Reading a nanobody's interface, one swap at a time

Our target today is a protein from the bacterial family Desulfovibrionaceae. It has no established name that I can give you, and the chain we use may be just one domain of a larger protein.

Target sequence: MGYRSDVGLALTQAAVQTLNEKMNALDKTSEAFAVITDFFAYADKHFEDTDSGSEVYLWEHLKWYEEFPDVGFIEHLLAELDWDDFLFIRIGEELEDIDTRGSFWDNPFDLGISRSIVISDPND

The site is strikingly acidic. D49, D51, D82, D84 and D106 on the target all lie in it, and among them sit two large aromatic residues, W83 and W105. Along one edge runs a loop that includes L111, G112, I113 and R115.

The binder is a nanobody, a single antibody domain, numbered here straight along its chain.

Starting binder sequence: EVQLVESGGGLVQAGGSLRLFCAASGFTFRDYEVAWLRQAPGKRREWVALIRPDGIIRYADSVKDRFTISRDNAKNTVSLQMNSLKPEDTAIYFCARKDEYGRPLWGQGTQVTVSS

Predicted starting complex, target first:
Amino acid sequence: MGYRSDVGLALTQAAVQTLNEKMNALDKTSEAFAVITDFFAYADKHFEDTDSGSEVYLWEHLKWYEEFPDVGFIEHLLAELDWDDFLFIRIGEELEDIDTRGSFWDNPFDLGISRSIVISDPND
Amino acid sequence: EVQLVESGGGLVQAGGSLRLFCAASGFTFRDYEVAWLRQAPGKRREWVALIRPDGIIRYADSVKDRFTISRDNAKNTVSLQMNSLKPEDTAIYFCARKDEYGRPLWGQGTQVTVSS
Repeated sequence: MGYRSDVGLALTQAAVQTLNEKMNALDKTSEAFAVITDFFAYADKHFEDTDSGSEVYLWEHLKWYEEFPDVGFIEHLLAELDWDDFLFIRIGEELEDIDTRGSFWDNPFDLGISRSIVISDPND
Repeated sequence: EVQLVESGGGLVQAGGSLRLFCAASGFTFRDYEVAWLRQAPGKRREWVALIRPDGIIRYADSVKDRFTISRDNAKNTVSLQMNSLKPEDTAIYFCARKDEYGRPLWGQGTQVTVSS
């Protein structure tokens, strides 16, 4: 059990190149490599915009702790990227827990936060 | 009401200069990143420049060294100085900020036309 977050990450083509370079530089015999590789491979959603080469990832209901190899990898990547080359959004379980970094103003994925009112039919 | 109103567009010869203005109202202007984007006919809207509250500035490669973004917090304005204009800079230019959900808010734009 633990605090859960939803995370969206949109990357320009240049940022995707940086991501791939950093992945290729990992020690491929390490446990961290396997964790990081699986993290990107098993995102809940992953789209590419073929016109621009931009990509977007969505991860839902995950623990976002910097000491985890996958989280630490993303944190390091974002620290290297130009502010206009990514948009990162993390929302936690509490409504005010929003972490937004980067800008990527013309991302083609409309990455953002939405709110809704949820109801259910008790007879179902 | 949050408003961003672009002005300063017009017709200019290639190699010429033009200065765009963005007047902001209805929010605490100094606290927001503001961007300029542009949209040419039949193209997606493309990012041009941004300026953060902390003073960090970034430019798209296509306009770097030709365009200069600046802000005046006392006047609630953002400017875009455009030099060495090219026909491919022809577009409707928009200034924008993000809403609380990360989505752009922008006005109706100002037309810039660069003739050869």

In the starting model, binder residues E33 and A35 in CDR1, L37 in the framework, and A96 and K98 in CDR3 gather around target W105. L50 and R52 in CDR2 lie against W83. R58 forms salt bridges with D82 and D84, and R44 does the same with D49 and D51. Y101 and R103, late in CDR3, reach the I113 loop.

Please keep one thing in mind: the structures are models, and every verdict you hear comes from computed interface scores, not from affinities measured at the bench. Each mutant is compared with the best design so far, which I call the reference. A mutant that is predicted to do better becomes the new reference; otherwise the reference stays put.

We begin in CDR2 with R52Y, which is predicted to be a large loss for binding. In the reference, R52 rests against target W83. The mutant gives no pose we can trust, so its new contacts can't be read. A likely factor is the lost positive charge, since this surface is so acidic. The reference is unchanged.

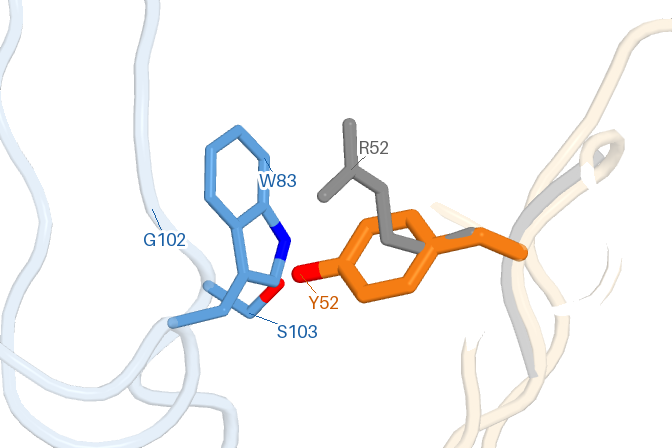
R52Y, with the mutant laid onto the earlier design's pose: old side chain gray, new one orange, and target residues W83, G102 and S103 blue. Throughout, dashed lines are the polar contacts of just the one model drawn; the text follows the consensus of the predictions, so the two can differ.

Next, a double mutant, L50R + A96G, set against the reference: its predicted binding is judged worse. L50 had been packing on W83, and A96 on W105. Now the binder docks differently. R50 forms a salt bridge with target D44 and hydrogen-bonds to the backbone of A43, while G96 only grazes Y42. The new charge pairing probably doesn't repay what the old pose offered, but we can't divide the blame between the two swaps. Neither is kept.

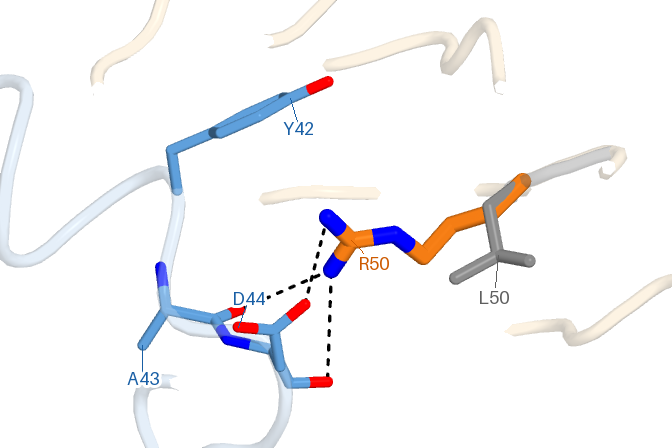
L50R, with the old binder laid onto the new pose, near target residues Y42, A43 and D44.

The A96S mutant is likely a much looser binder than the reference, according to the prediction. A96 is a small CDR3 residue packed against target W105. With serine there, no reliable pose emerges. Perhaps a polar hydroxyl is poorly suited to a spot facing that greasy ring. We keep alanine.

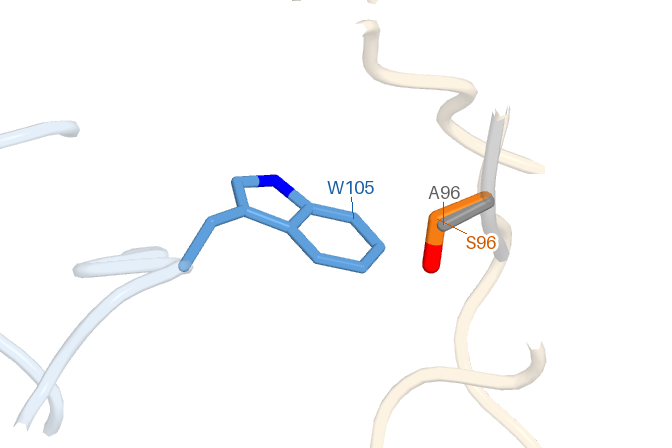
A96S, with the mutant laid onto the earlier design's pose, near target residue W105.

Back to CDR2: L50F is predicted to be neutral for binding. The larger phenylalanine still packs on W83 and adds contacts with D84 and S103. Elsewhere, though, E33 loses its hydrogen bond to W83, and K98 loses its bond to the backbone of S103. Those gains and losses may simply cancel. The reference keeps its leucine.

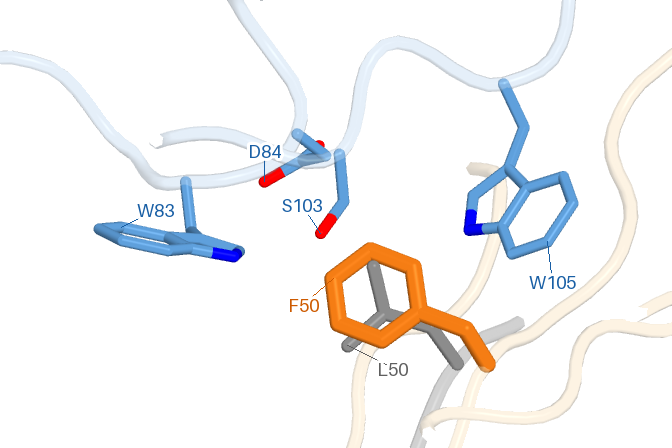
L50F near target residues W83, D84, S103 and W105.

Now G102I, in CDR3, compared with the reference: predicted binding is judged far worse. G102 makes only a glancing contact with target L111, so little is lost there directly. The mutant has no dependable pose. My inference is that a bulky, branched side chain doesn't fit where glycine had none. Glycine stays.

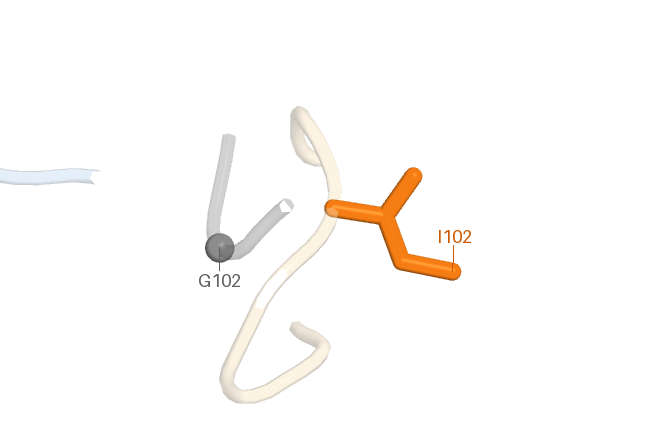
G102I, with the mutant laid onto the earlier design's pose; no target residue is close enough to be drawn.

The double mutant E33R + K98Q likely binds far more loosely than the reference, again by prediction. E33 hydrogen-bonds to W83, S103 and W105 and packs on W105; K98 packs there too and bonds to the backbone of S103. The model can't place the mutant with confidence. One swap reverses a charge and the other removes one, which plausibly upsets this polar network, but the pair doesn't tell us which matters more. Both are dropped.

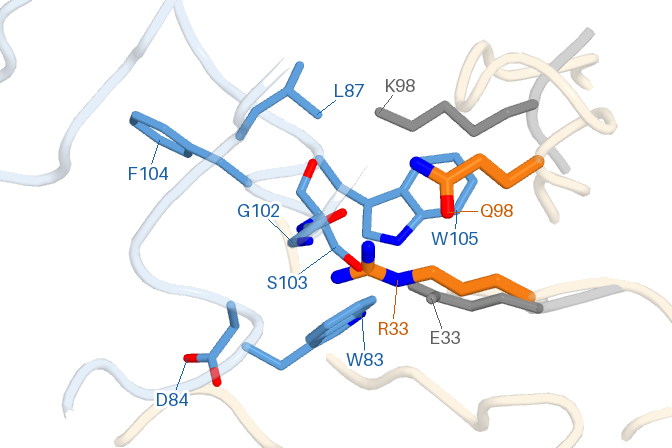
E33R and K98Q, with the mutant laid onto the earlier design's pose, near target residues including W83, D84, S103 and W105.

R52P + R58H, both in CDR2, is predicted to be a large loss for binding. R52 packs on W83, and R58 holds D82 and D84 through salt bridges. There is no trustworthy pose for the mutant. Proline carries no charge and histidine is mostly neutral at ordinary pH, so weaker attraction to the acidic patch is a fair guess. The two effects remain tangled, and both arginines stay.

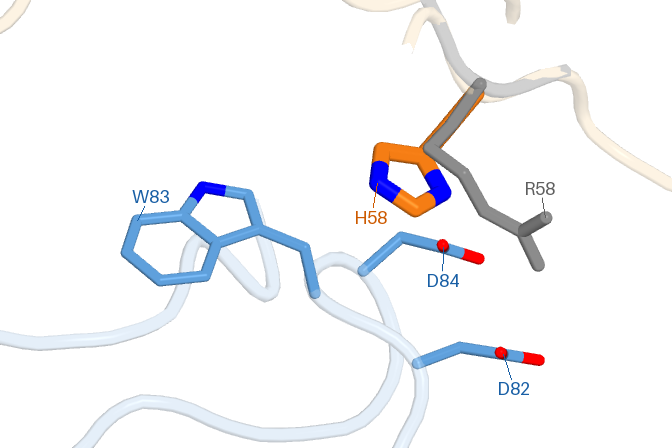
R58H, with the mutant laid onto the earlier design's pose, near target residues D82, W83 and D84.

Here is L50W, held up against the reference: predicted binding is judged worse. On its own, the tryptophan looks busy, touching W83, D84, S103 and W105. But its neighbors pay: W47 no longer packs on W105, and R58 loses both its packing and its salt bridge with D82. The sheer size of the new side chain may be pushing them aside. Leucine remains.

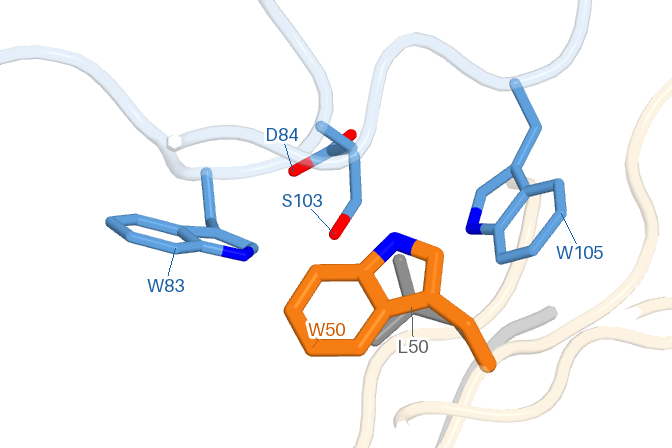
L50W near target residues W83, D84, S103 and W105.

In CDR1, the double mutant E33Y + A35I is likely a much looser binder than the reference, the prediction says. E33 had its hydrogen bonds to W83, S103 and W105, and A35 its packing on W105. Nothing reliable replaces them in the model. Tyrosine lacks glutamate's negative charge, and isoleucine is bulkier than alanine; either could hurt, and we can't separate them. The reference stands.

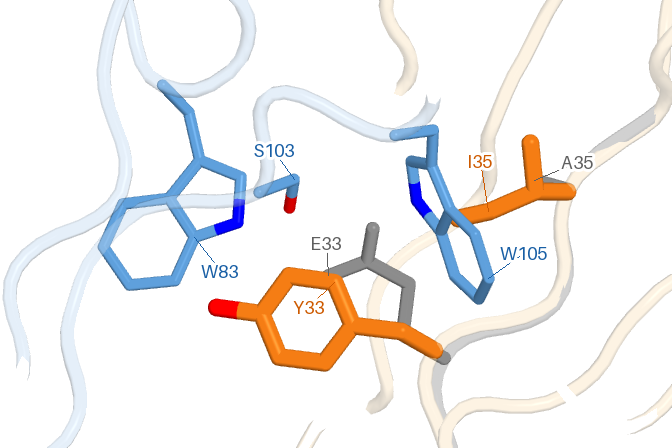
E33Y and A35I, with the mutant laid onto the earlier design's pose, near target residues W83, S103 and W105.

R58K is a predicted loss for binding, of moderate rather than drastic size. The positive charge survives, and K58 keeps a salt bridge with D82. The one with D84 goes, as does R58's packing on both aspartates, and W47 stops packing on D84. Arginine's broader charged group probably serves two acids better than lysine's single amine. Arginine it is.

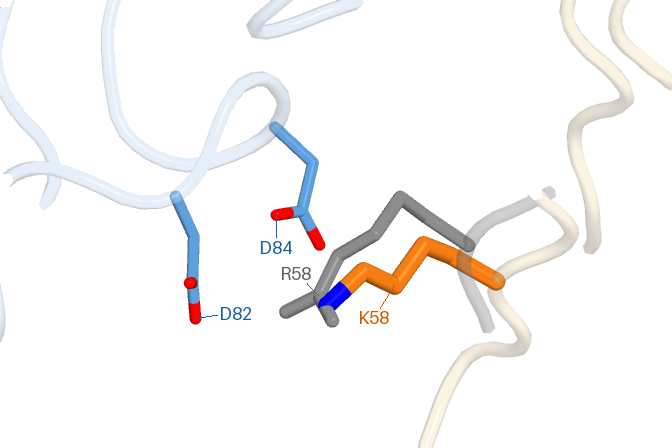
R58K near target residues D82 and D84.

Another swap at position 50, L50K, measured against the reference: predicted binding is judged about equal. The binder takes a different pose, however, with K50 hydrogen-bonded to the backbone of target D44 instead of packing on W83. So this tie says little about whether lysine suits the original site, and the contacts don't explain why the two poses come out level. We carry on with leucine.

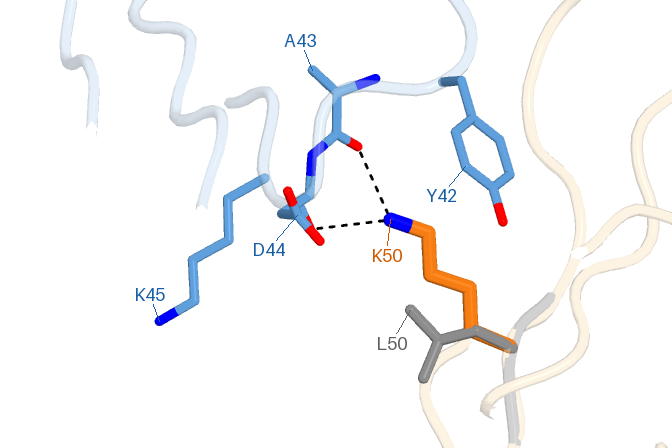
L50K, with the old binder laid onto the new pose, near target residues Y42, A43, D44 and K45.

Over to the end of CDR3. The R103Y mutant is likely a tighter binder than the reference, by prediction. R103 had hydrogen-bonded to the backbone of I113. Y103 gives that up and packs on G112 instead, while neighboring P104 now packs on W105. An aromatic ring may simply lie well against the bare glycine. R103Y is carried forward, so the reference now has tyrosine at 103.

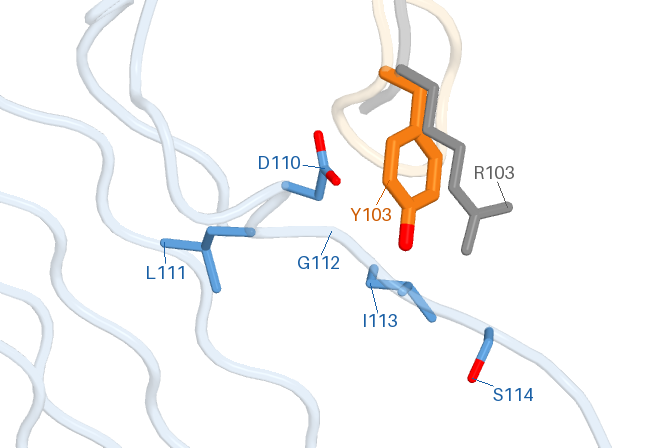
R103Y near target residues D110, L111, G112, I113 and S114.

On that new reference, G102S is predicted to be a large loss for binding. Serine is far smaller than the isoleucine tried here earlier, yet again no confident placement results. Both results fit the idea that this spot has no room for a side chain, or that the loop needs glycine's flexibility. Glycine is retained.

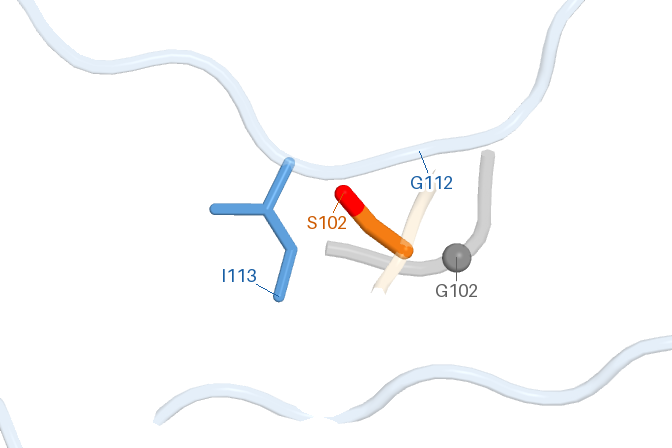
G102S, with the mutant laid onto the earlier design's pose, near target residues G112 and I113.

Next door is P104A, and beside the reference its predicted binding is judged far worse. P104 packs on target W105. Alanine is smaller and lacks the stiff proline ring, so it probably offers less surface and a looser loop; the model, at any rate, settles on no clear pose. Proline stays.

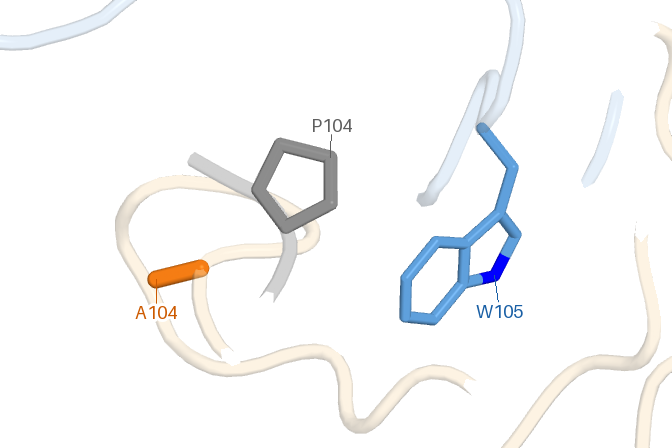
P104A, with the mutant laid onto the earlier design's pose, near target residue W105.

The double mutant Y101L + Y103H likely binds more tightly than the reference, as predicted. L101 keeps the backbone-to-backbone hydrogen bond with I113 and packs on I113 and R115. H103 still packs on G112 and adds a hydrogen bond to the backbone of I113. L50 regains packing on W83, though P104 loses its packing on W105. Histidine, both aromatic and polar, seems apt here, but the gain belongs to the pair. Both swaps go into the new reference.

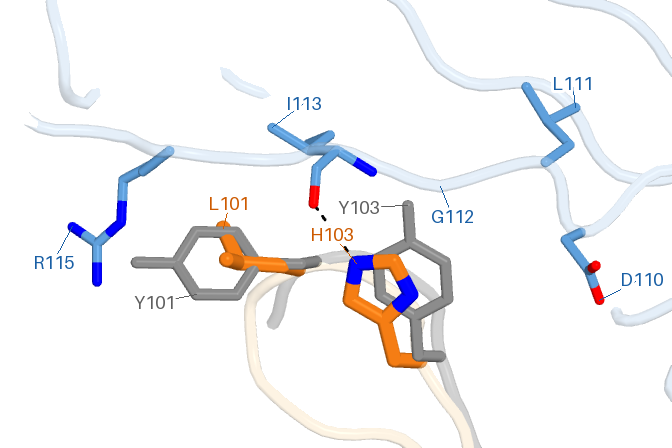
Y101L and Y103H near target residues D110, L111, G112, I113 and R115.

K98V is predicted to be a large loss for binding. K98 hydrogen-bonds to the backbone of S103 and packs on W105. Valine can't make that hydrogen bond and has no charge, which likely matters beside so many acids. No firm pose is found, and lysine remains.

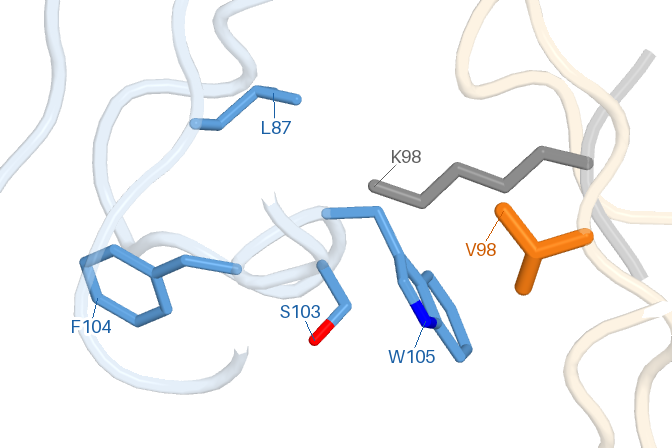
K98V near target residues L87, S103, F104 and W105.

Then P104N, set beside the reference: predicted binding is judged worse. Locally it looks attractive, since N104 packs on W105 and hydrogen-bonds to its backbone, and K98 gains packing on S103. Yet W47 and R58 stop packing on D84, and L50 comes off W83. The local gain may cost more across the interface than it returns. Proline is kept.

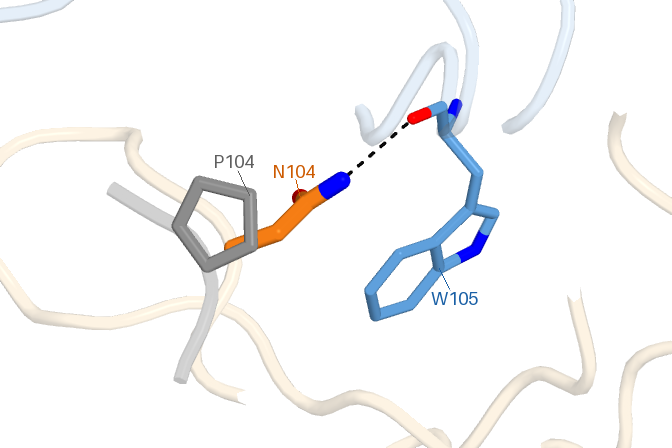
P104N near target residue W105.

That leaves the reference with Y101L and R103H relative to the start, position 103 having passed through tyrosine. It is the best design overall, predicted to bind better than the starting one, with moderate confidence in its modelled interface.

Final binder sequence: EVQLVESGGGLVQAGGSLRLFCAASGFTFRDYEVAWLRQAPGKRREWVALIRPDGIIRYADSVKDRFTISRDNAKNTVSLQMNSLKPEDTAIYFCARKDELGHPLWGQGTQVTVSS

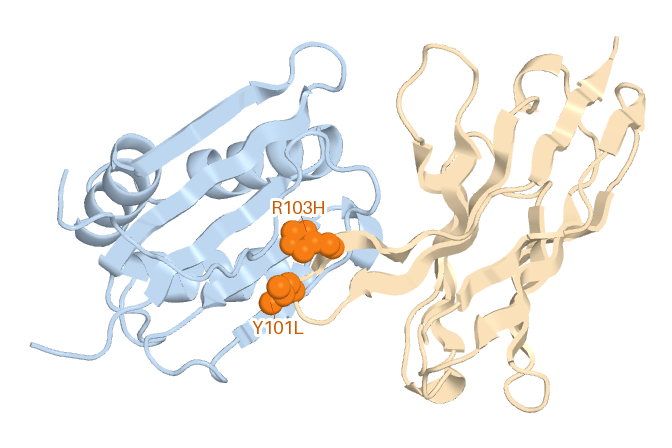
The whole final complex, target pale blue and binder pale orange, with the side chains that differ from the start as orange spheres.

So what does this target want from a binder? The predictions favor positive charge facing its acids: arginine at 58, where even lysine does less well, and lysine at 98. Arginine at 52 also looks worth keeping. Around W105 they favor a small, nonpolar alanine at 96 and proline at 104. Glutamate at 33 appears important, though it was only ever changed alongside another residue, and the same doubt covers alanine at 35. Position 50 is more forgiving: leucine or phenylalanine serves, while tryptophan seems too big. Glycine at 102 should be left alone. Against the I113 loop, an aromatic side chain at 103 is favored over arginine, and histidine there works well together with leucine at 101. Above all, be wary of a swap that adds contacts of its own while its neighbors lose theirs.